# Editing a minibinder against a DUF1854 protein

The target is a DUF1854 domain-containing protein from Planctomycetota: MNRTTLDFTLERDKFQQIVFVWNDGRRISGVDPVRAFPISEPAGFVSICGPDGGLLARIDNLDDLPSDVRKILENELALREFVPVVLRIESVSAENDPSQWNVITDRGPTTFLMEESDNDVRRLGPHRVLLVDSHGIRYLIPDTRRLNAAGRKILDRYL

The starting design is an 86-residue minibinder: MSKEEEIKEIEKEIEELEKELAEVQKISQGLEDEYLEVLTSPDSNSPAGKARLEEIREKMKKEADKFFDIISRLRRKKKKKKKLKQ

This is the structural model for those sequences.
Amino acid sequence: MNRTTLDFTLERDKFQQIVFVWNDGRRISGVDPVRAFPISEPAGFVSICGPDGGLLARIDNLDDLPSDVRKILENELALREFVPVVLRIESVSAENDPSQWNVITDRGPTTFLMEESDNDVRRLGPHRVLLVDSHGIRYLIPDTRRLNAAGRKILDRYL
Amino acid sequence: MSKEEEIKEIEKEIEELEKELAEVQKISQGLEDEYLEVLTSPDSNSPAGKARLEEIREKMKKEADKFFDIISRLRRKKKKKKKLKQ
């Protein structure tokens, strides 16, 4: 019914950070959008958190947003939901806080940092593992049995 | 009372929230699988198929709300923990 009534809008600043702007003109930068079902419901169930972790907005359907707000959210969600598939683990640094991971993905070689204490190596099933880097980017190991042997041995230290 | 005791309590709370998050994600994966199965079925556009999809979507909303609450609480507690360690 009333799909254009929002109590906020979104902008990008010169550093490409999303700025959350309330209707009263208050502004907060560095917000963090999250989509609950990016594959099955890409247009639904999005939240926006502030830099302090506070929930700023909850959106049940992106179709209810003005097109400029939706475009900003969809572009940012696409960057965050970029889920490279890990094909090989080349090396992990001797230091574990933070650790530096060098991997080969279906999108090419990449290097990322994993920070300590948050269990950023997560089992999703018997042979499925998710790696979450310091920026929140997720890397999927769809089947650990298909990894290189050295890579499996490295990964086992973290499971 | 002490900073060390407060940090340990926050770490326990984070661990409990991460367990809750894993359970929500497990349920959500099952709902997503079920949704996709019905959506790609031959009768997805029938009145029964549409009703089934809406039923699943309502369950997905419930899990999404839990997910968002847990994520917000985790971020707050991790920030508080980091502040105490300074």
């Amino acid at each position: 019914m009333n799909r254009t009534t929002l109590d906020f809008t979104l902008e990008r600043d010169k550093f490409q950070q999303i700025v959350f702007v309330w209707n009263d003109g208050r502004r907060i930068s560095g917000v963090d959008p999250v989509r609950a079902f990016p594959i099955s419901e890409p247009a639904g169930f999005v939240s926006i958190c502030g830099p302090d972790g506070g929930l700023l907005a909850r959106i049940d359907n992106l179709d209810d947003l003005p097109s400029d707000v939706r475009k900003i959210l969809e572009n940012e969600l696409a960057l965050r939901e970029f889920v490279p598939v890990v094909l090989r683990i080349e090396s992990v640094s001797a230091e574990n806080d933070p650790s530096q991971w060098n991997v080969i993905t279906d999108r090419g070689p990449t290097t990322f940092l994993m920070e300590e204490s948050d269990n950023d190596v997560r089992r999703l099933g018997p042979h499925r593992v998710l790696l979450v880097d310091s920026h929140g980017i997720r890397y999927l190991i769809p089947d650990t049995r298909r990894l290189n042997a050295a890579g499996r041995k490295i990964l086992d230290r973290y499971l | 009372m002490s900073k060390e005791e407060e940090i340990k309590e926050i770490e326990k709370e984070i661990e409990e929230l991460e367990k809750e998050l894993a359970e929500v994600q497990k349920i959500s994966q099952g709902l997503e699988d079920e949704y996709l199965e019905v959506l790609t079925s031959p009768d997805s556009n029938s009145p029964a198929g549409k009703a089934r999809l809406e039923e699943i979507r309502e369950k997905m909303k419930k899990e999404a709300d839990k997910f968002f609450d847990i994520i917000s609480r985790l971020r707050r507690k991790k920030k508080k923990k980091k502040k105490l360690k300074q």

The target's site combines a hydrophobic patch (Val34, Ala36, Phe37 and Phe45), charged residues (Asp32, Glu41, Arg58 and Asp60) and a loop from Gly50 to Leu55. Binder helix 1 lies by target Phe37, Ser40 and Glu41, while helix 2 crosses the patch and reaches the loop.

All structures and outcomes here are model predictions, untested by experiment. Each mutant is built on, and compared with, the incumbent, the best design so far.

## Polar contacts along both helices

In helix 2, binder Lys61 rests on target Phe45 and forms a salt bridge with Asp60, while binder Arg76 touches target Gly53. Does K61V+R76L qualify as an improvement?

Prediction: It doesn't; binding drops sharply, and the model cannot place the binder reliably. Valine cannot pair with an aspartate, a plausible cost, though either edit could be responsible.

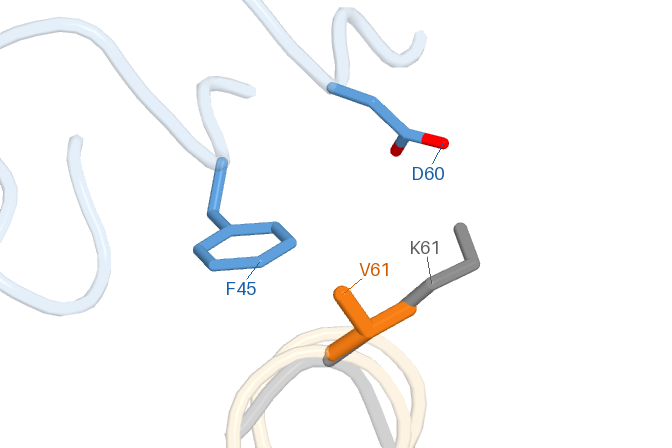
K61V near target Phe45 and Asp60, with the old side chain gray, the new one orange and target residues blue. Throughout, dashed lines are the polar contacts of just the one model drawn; the discussion ignores those that don't recur across predictions.

Binder Asp65 pairs with target Arg58, and binder Arg75 with target Asp32. Where does D65E+R75Y land relative to the incumbent?

Prediction: Far below it, with no dependable pose. Glutamate keeps the charge but lengthens the reach, and tyrosine removes the charge facing Asp32. Either could upset the pairing.

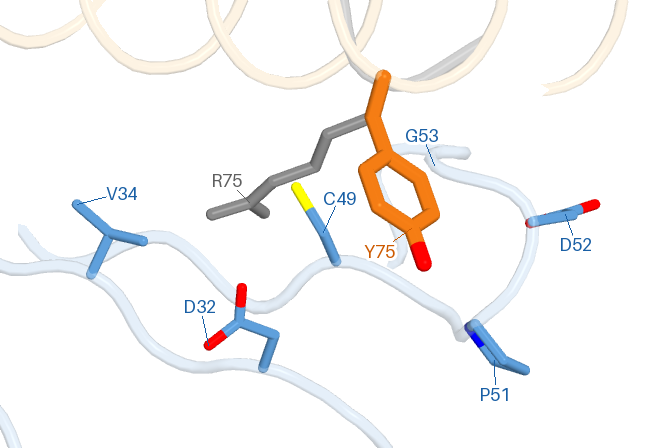
R75Y near target Asp32, Val34 and Cys49.

In helix 1, binder Glu32 lies against target Phe37 and hydrogen-bonds to Ser40, while binder Tyr35 hydrogen-bonds to target Glu41. What affinity change is expected for E32F+Y35D?

Prediction: A large decrease, with the binder's position uncertain. Phenylalanine's ring cannot replace the bond to Ser40, and aspartate would probably repel Glu41.

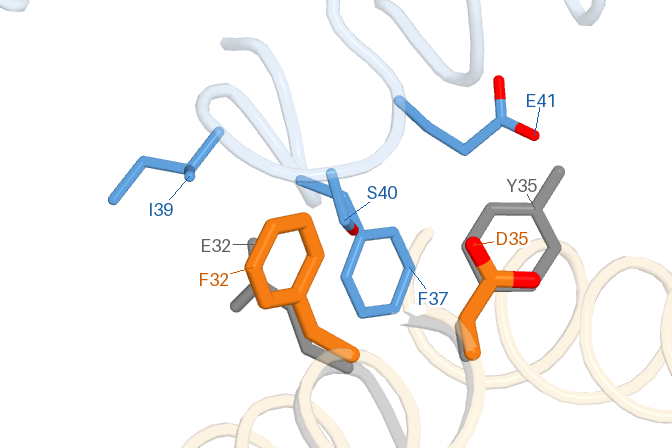
E32F+Y35D near target Phe37, Ser40 and Glu41.

## The target's glycine-rich loop

Further along helix 2, binder Arg76 sits on target Gly53, and binder Lys79 only grazes target Pro51 and Asp52. How does R76Q+K79Y bind compared with the incumbent?

Prediction: More tightly, so it becomes the incumbent. Binder Gln76 covers target Gly53 and Gly54, and binder Tyr79 settles against target Pro51 and Asp52. Glycines leave the backbone exposed, and an amide and a flat ring may fit this surface better than long charged chains. The edits share the credit.

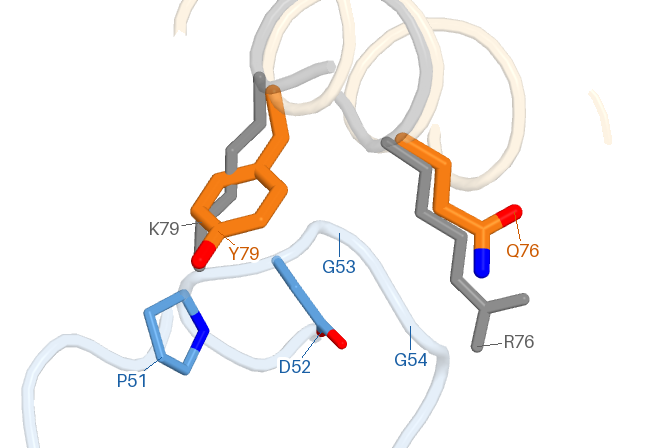
R76Q+K79Y beside the target loop from Pro51 to Gly54.

## Around the target's Ser40 and Glu41

Binder Asp33 makes a salt bridge with target Arg122. Binder Arg57 makes one with target Glu41 and leans on Phe45. Which way does binding move with D33R+R57P?

Prediction: Steeply downward, and no convincing complex emerges. Position 33 now brings a positive charge to an arginine, while proline removes a partner for Glu41 and may distort helix 2.

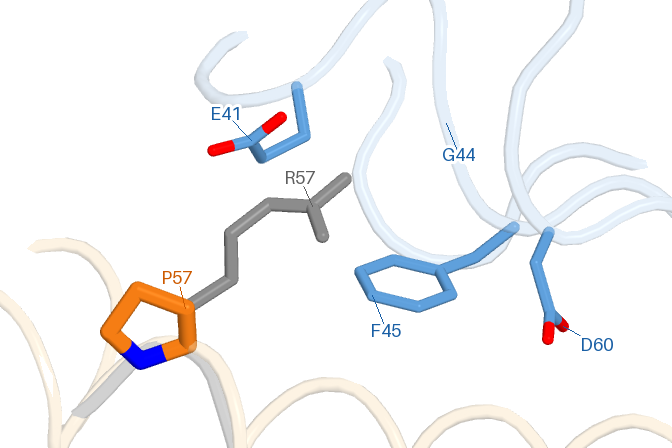
R57P near target Glu41, Phe45 and Asp60.

Binder Glu32 meets target Phe37 and Ser40, and binder Arg57 meets target Glu41 and Phe45. Does E32W+R57S bind more tightly than the incumbent?

Prediction: No; binding is much weaker and the pose doubtful. Serine is short and uncharged, a poor stand-in for arginine, and tryptophan may be too bulky beside Ser40.

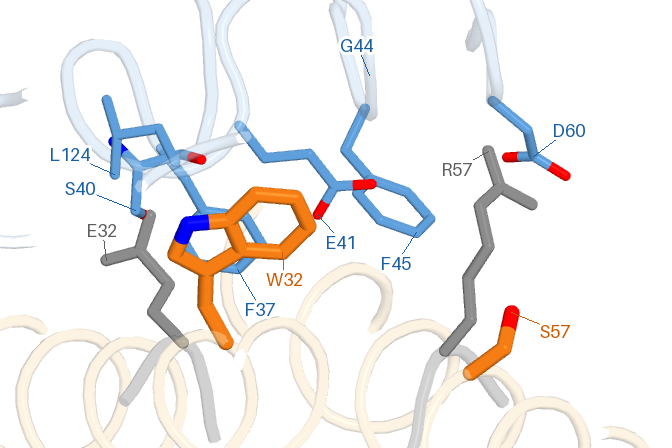
E32W+R57S near target Phe37, Ser40, Glu41 and Phe45.

Binder Glu32 hydrogen-bonds to target Ser40, and binder Ser72 to the backbone of target Gly53. Does E32Q+S72V count as a gain?

Prediction: It doesn't; binding falls a long way, with no trustworthy placement. Valine lacks serine's hydroxyl. Glutamine keeps glutamate's shape but is neutral and a weaker hydrogen-bond acceptor, so both edits are suspects.

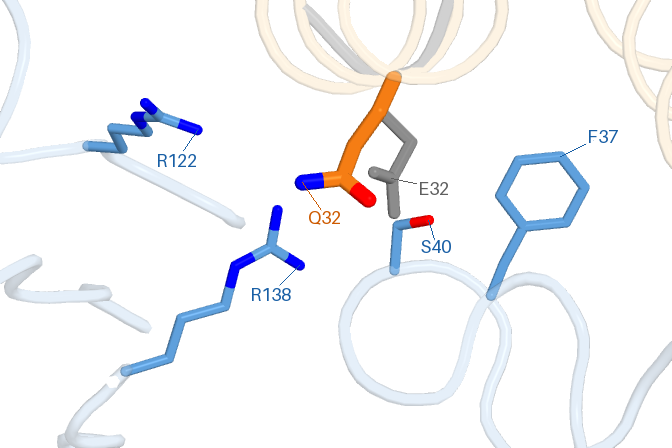
E32Q near target Phe37, Ser40, Arg122 and Arg138.

Binder Lys61 lies over target Phe45 and pairs with Asp60, while binder Glu32 holds target Ser40. Where does E32Q+K61M rank against the incumbent?

Prediction: Far lower, again without a settled pose. Methionine mimics lysine's hydrocarbon stem but lacks its charge, so the salt bridge may matter. Since E32Q comes with it, that remains unproven.

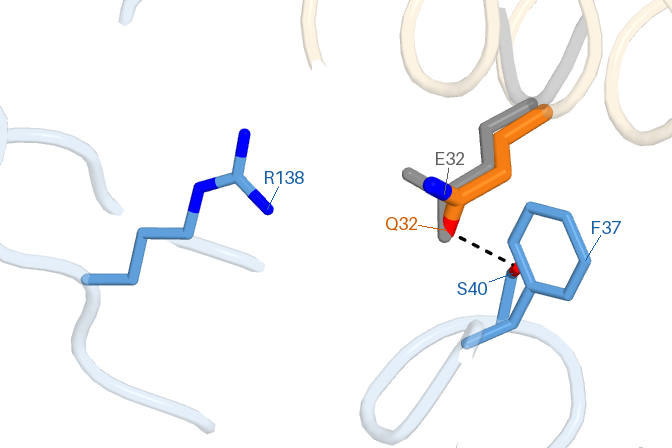
E32Q near target Phe37, Ser40 and Arg138.

Binder Tyr35 donates a hydrogen bond to target Glu41, and binder Ser72 bonds to target Gly53. What should Y35G+S72M do to affinity?

Prediction: Reduce it greatly, leaving the binding mode unresolved. Neither replacement has a hydroxyl to maintain those bonds. Glycine may also loosen helix 1, and methionine may crowd the loop.

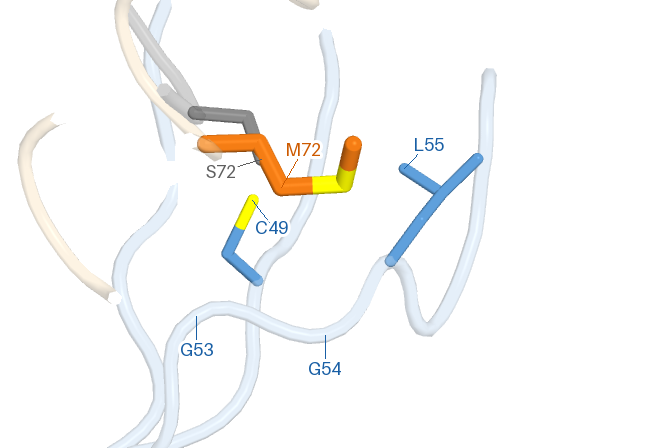
S72M near target Cys49, Gly53 and Leu55.

## The hydrophobic patch and its neighbors

Binder Ala64 sits on target Phe45, while binder Leu39 has no lasting contact with the target. How does L39E+A64V compare with the incumbent?

Prediction: It binds more weakly. Binder Val64 touches target Ala36 and Phe37 as well as Phe45, and binder Glu39 still has no steady partner. However, binder Tyr35 loses its bond to target Glu41, and binder Lys61 its salt bridge to target Asp60. The larger valine may wedge the surfaces apart, although L39E could contribute.

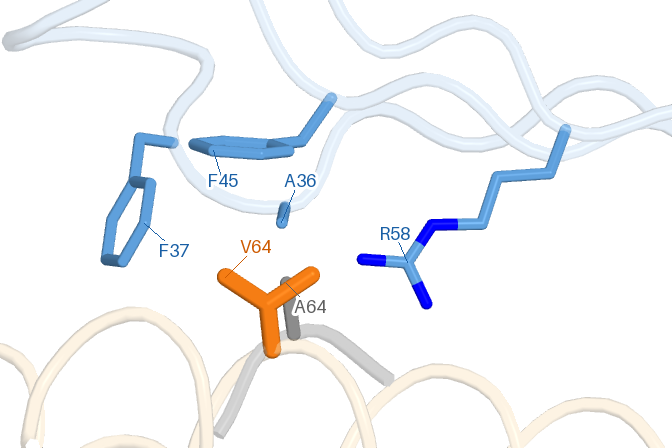
A64V among target Ala36, Phe37 and Phe45.

Binder Phe67 covers target Val34 and Ala36. Binder Phe68 touches these too, along with target Phe45, Val46, Ser47 and Arg58. In which direction does F67Y+F68N shift binding?

Prediction: Far downward, with no credible pose. Asparagine puts a small polar group where a broad ring covered the patch, probably the greater loss. Tyrosine also adds a hydroxyl in greasy surroundings.

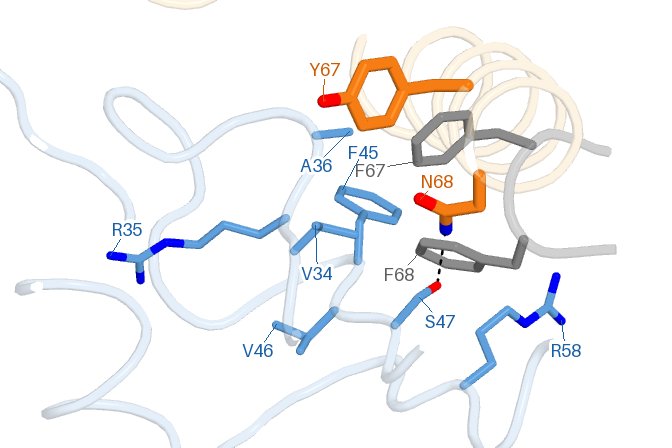
F67Y+F68N near target Val34, Ala36, Phe45 and Ser47.

Binder Met60 rests on target Phe37. Binder Arg75 touches target Cys49 and grips Asp32 by both side chain and backbone. Is M60F+R75Y a tighter binder than the incumbent?

Prediction: No, it is far weaker, and its placement is unreliable. Tyrosine again leaves Asp32 without its positive partner, and a rigid ring may fit against Phe37 less readily than flexible methionine.

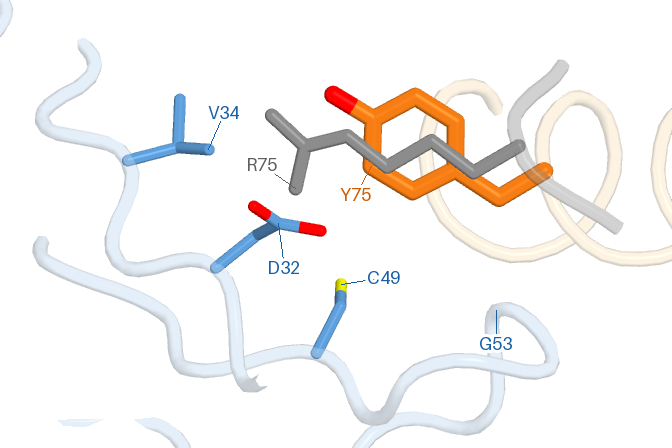
R75Y near target Asp32, Val34 and Cys49.

## The flanks, from the target's Glu41 to Asp32

Binder Tyr35 hydrogen-bonds to target Glu41, and across the site binder Arg75 pairs with target Asp32. Does Y35K+R75K qualify as an improvement?

Prediction: It qualifies; binding rises greatly, and this mutant becomes the incumbent. Binder Lys35 forms a salt bridge with target Glu41 and a hydrogen bond to the backbone of Ser40. Binder Lys75 keeps the bridge to target Asp32 and now lies against Pro51 and Gly53.

Elsewhere, binder Met60 and Asp65 gain packing on target Glu41 and Arg58 respectively, while binder Phe68 leaves target Val34 and binder Gln76 leaves target Gly54. Matching both acids with positive charges is a likely explanation, though neither edit is tried alone.

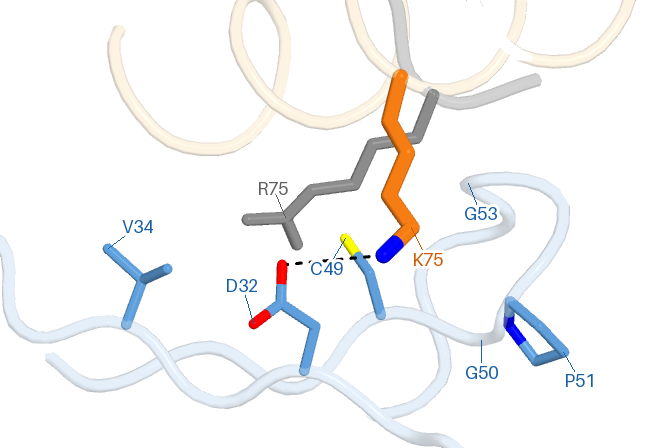
R75K near target Asp32, Pro51 and Gly53.

Binder Glu32 and Lys35 both hydrogen-bond to target Ser40, and the lysine also pairs with target Glu41. Where does E32I+K35L land relative to the incumbent?

Prediction: Far below it. Binder Ile32 still touches target Phe37 and Ser40, and binder Leu35 touches target Glu41, but the hydrogen bonds and salt bridge vanish. Binder Arg57 also slips off target Phe45. Packing alone seems insufficient on this polar stretch.

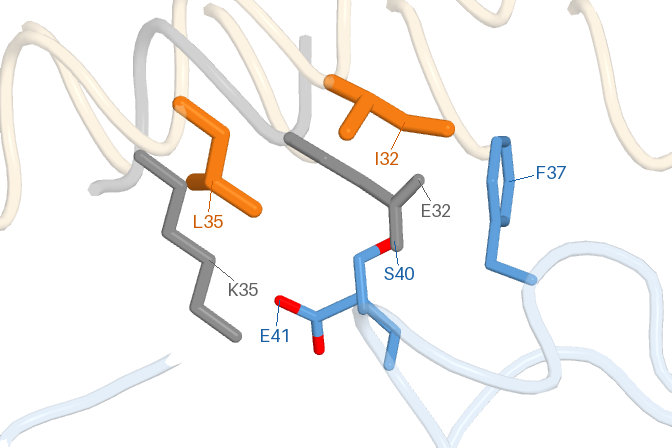
E32I+K35L near target Phe37, Ser40 and Glu41.

Binder Thr40 in helix 1 and Glu55 in helix 2 make no consistent contact with the target. What affinity change is expected for T40S+E55L?

Prediction: None to speak of, so the incumbent stays. The new residues also remain out of steady contact, which probably explains the tie. Binder Met60 picks up target Phe45 without evident benefit.

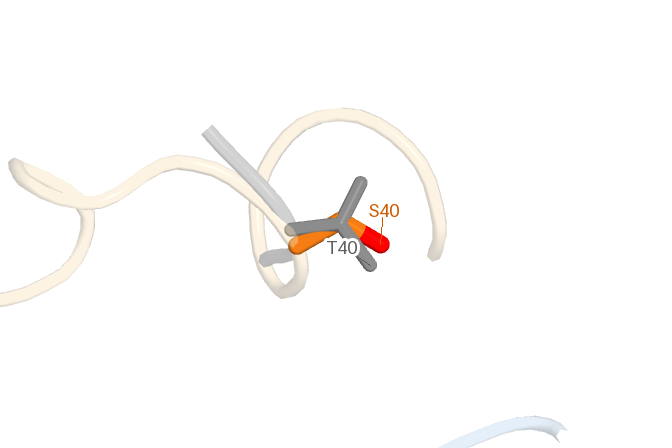
T40S, with no target residue close enough to draw.

Binder Arg57 pairs with target Glu41 and lies on Phe45, while binder Tyr79 rests on target Asp52. How does R57I+Y79F bind next to the incumbent?

Prediction: More weakly. Binder Phe79 keeps the contact with target Asp52, but binder Ile57 hardly reaches target Glu41 or Phe45. Binder Met60 and Asp65 also lose their packing on target Glu41 and Arg58. Losing arginine's reach and charge is the likelier cause, consistent with the proline and serine mutants.

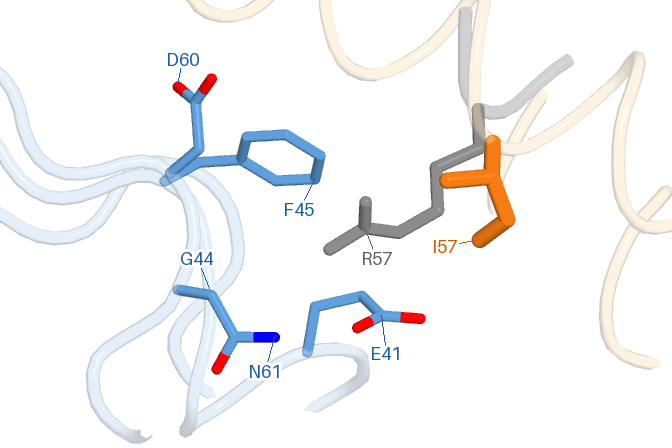
R57I near target Glu41, Phe45 and Asp60.

Binder Ser28 touches target Phe37, and binder Lys75 pairs with target Asp32 beside Pro51 and Gly53. Which way does S28W+K75F move binding?

Prediction: Downward, and the binder shifts on the target. Binder Trp28 spreads over target Phe37, Glu41 and Phe45 and bonds to Ser40, while binder Phe75 touches target Asp32, Val34, Cys49 and Gly53. Binder Val24 and Gln25 also reach target Phe37. But the Asp32 salt bridge goes, as do the bonds from binder Glu32 and Lys35 to target Ser40. The added packing apparently fails to repay those losses.

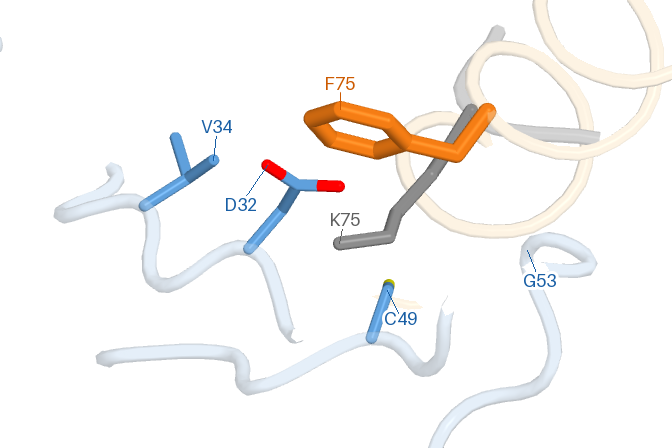
K75F near target Asp32, Val34, Cys49 and Gly53.

Binder Met60 lies against target Phe37 and Glu41, and binder Ser72 bonds to the backbone of target Gly53. Does M60R+S72Q bind more tightly than the incumbent?

Prediction: No; binding is much weaker. Binder Arg60 bonds to target Ser40 and pairs with Glu41, but binder Lys35 loses its own bridge to that glutamate, so the arginine may merely displace an existing partner. Binder Gln72 touches target Cys49 and gives up the Gly53 bond, perhaps because it is too long.

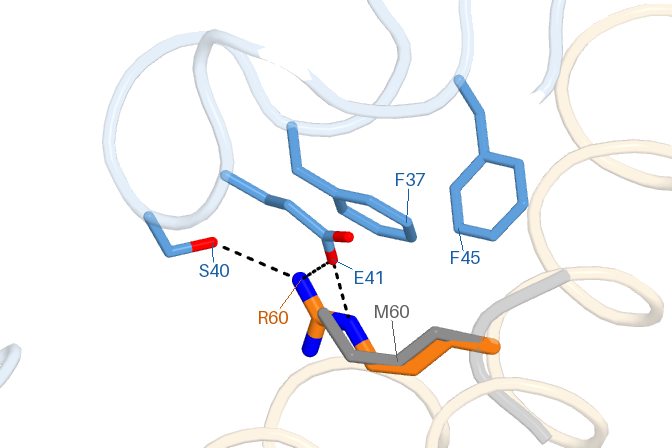
M60R near target Phe37, Ser40, Glu41 and Phe45.

## What this target wants

The best design overall carries Y35K+R75K+R76Q+K79Y. It is predicted to bind far better than the start, with a confidently modelled interface.

Its sequence is: MSKEEEIKEIEKEIEELEKELAEVQKISQGLEDEKLEVLTSPDSNSPAGKARLEEIREKMKKEADKFFDIISRLKQKKYKKKKLKQ

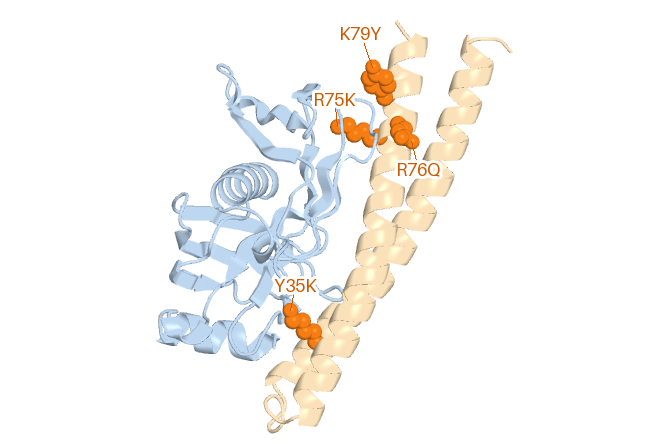
The final complex, with the target pale blue, the binder pale orange and side chains that differ from the start as orange spheres.

The predictions favor a hydrophobic center flanked by matched charges, though paired edits leave each position's share uncertain. In the center, binder Phe67 and Phe68 cover the target's patch, with flexible Met60 on target Phe37 and small Ala64 on target Phe45.

Around it, they favor positive side chains facing the target's acids: binder Lys35 and Arg57 for Glu41, Lys61 for Asp60, and Lys75 for Asp32. Binder Asp65 complements target Arg58. Binder Glu32 and Ser72 supply hydrogen bonds to target Ser40 and Gly53, and every mutant replacing either is predicted to bind much more weakly. Along the target's loop, the favored binder pair is Gln76 and Tyr79.

The predictions disfavor trading salt bridges or hydrogen bonds for hydrophobic bulk, making the center more polar, and putting proline or glycine in the helices. A larger side chain may touch more of this target and still be predicted to bind worse when existing polar contacts are lost.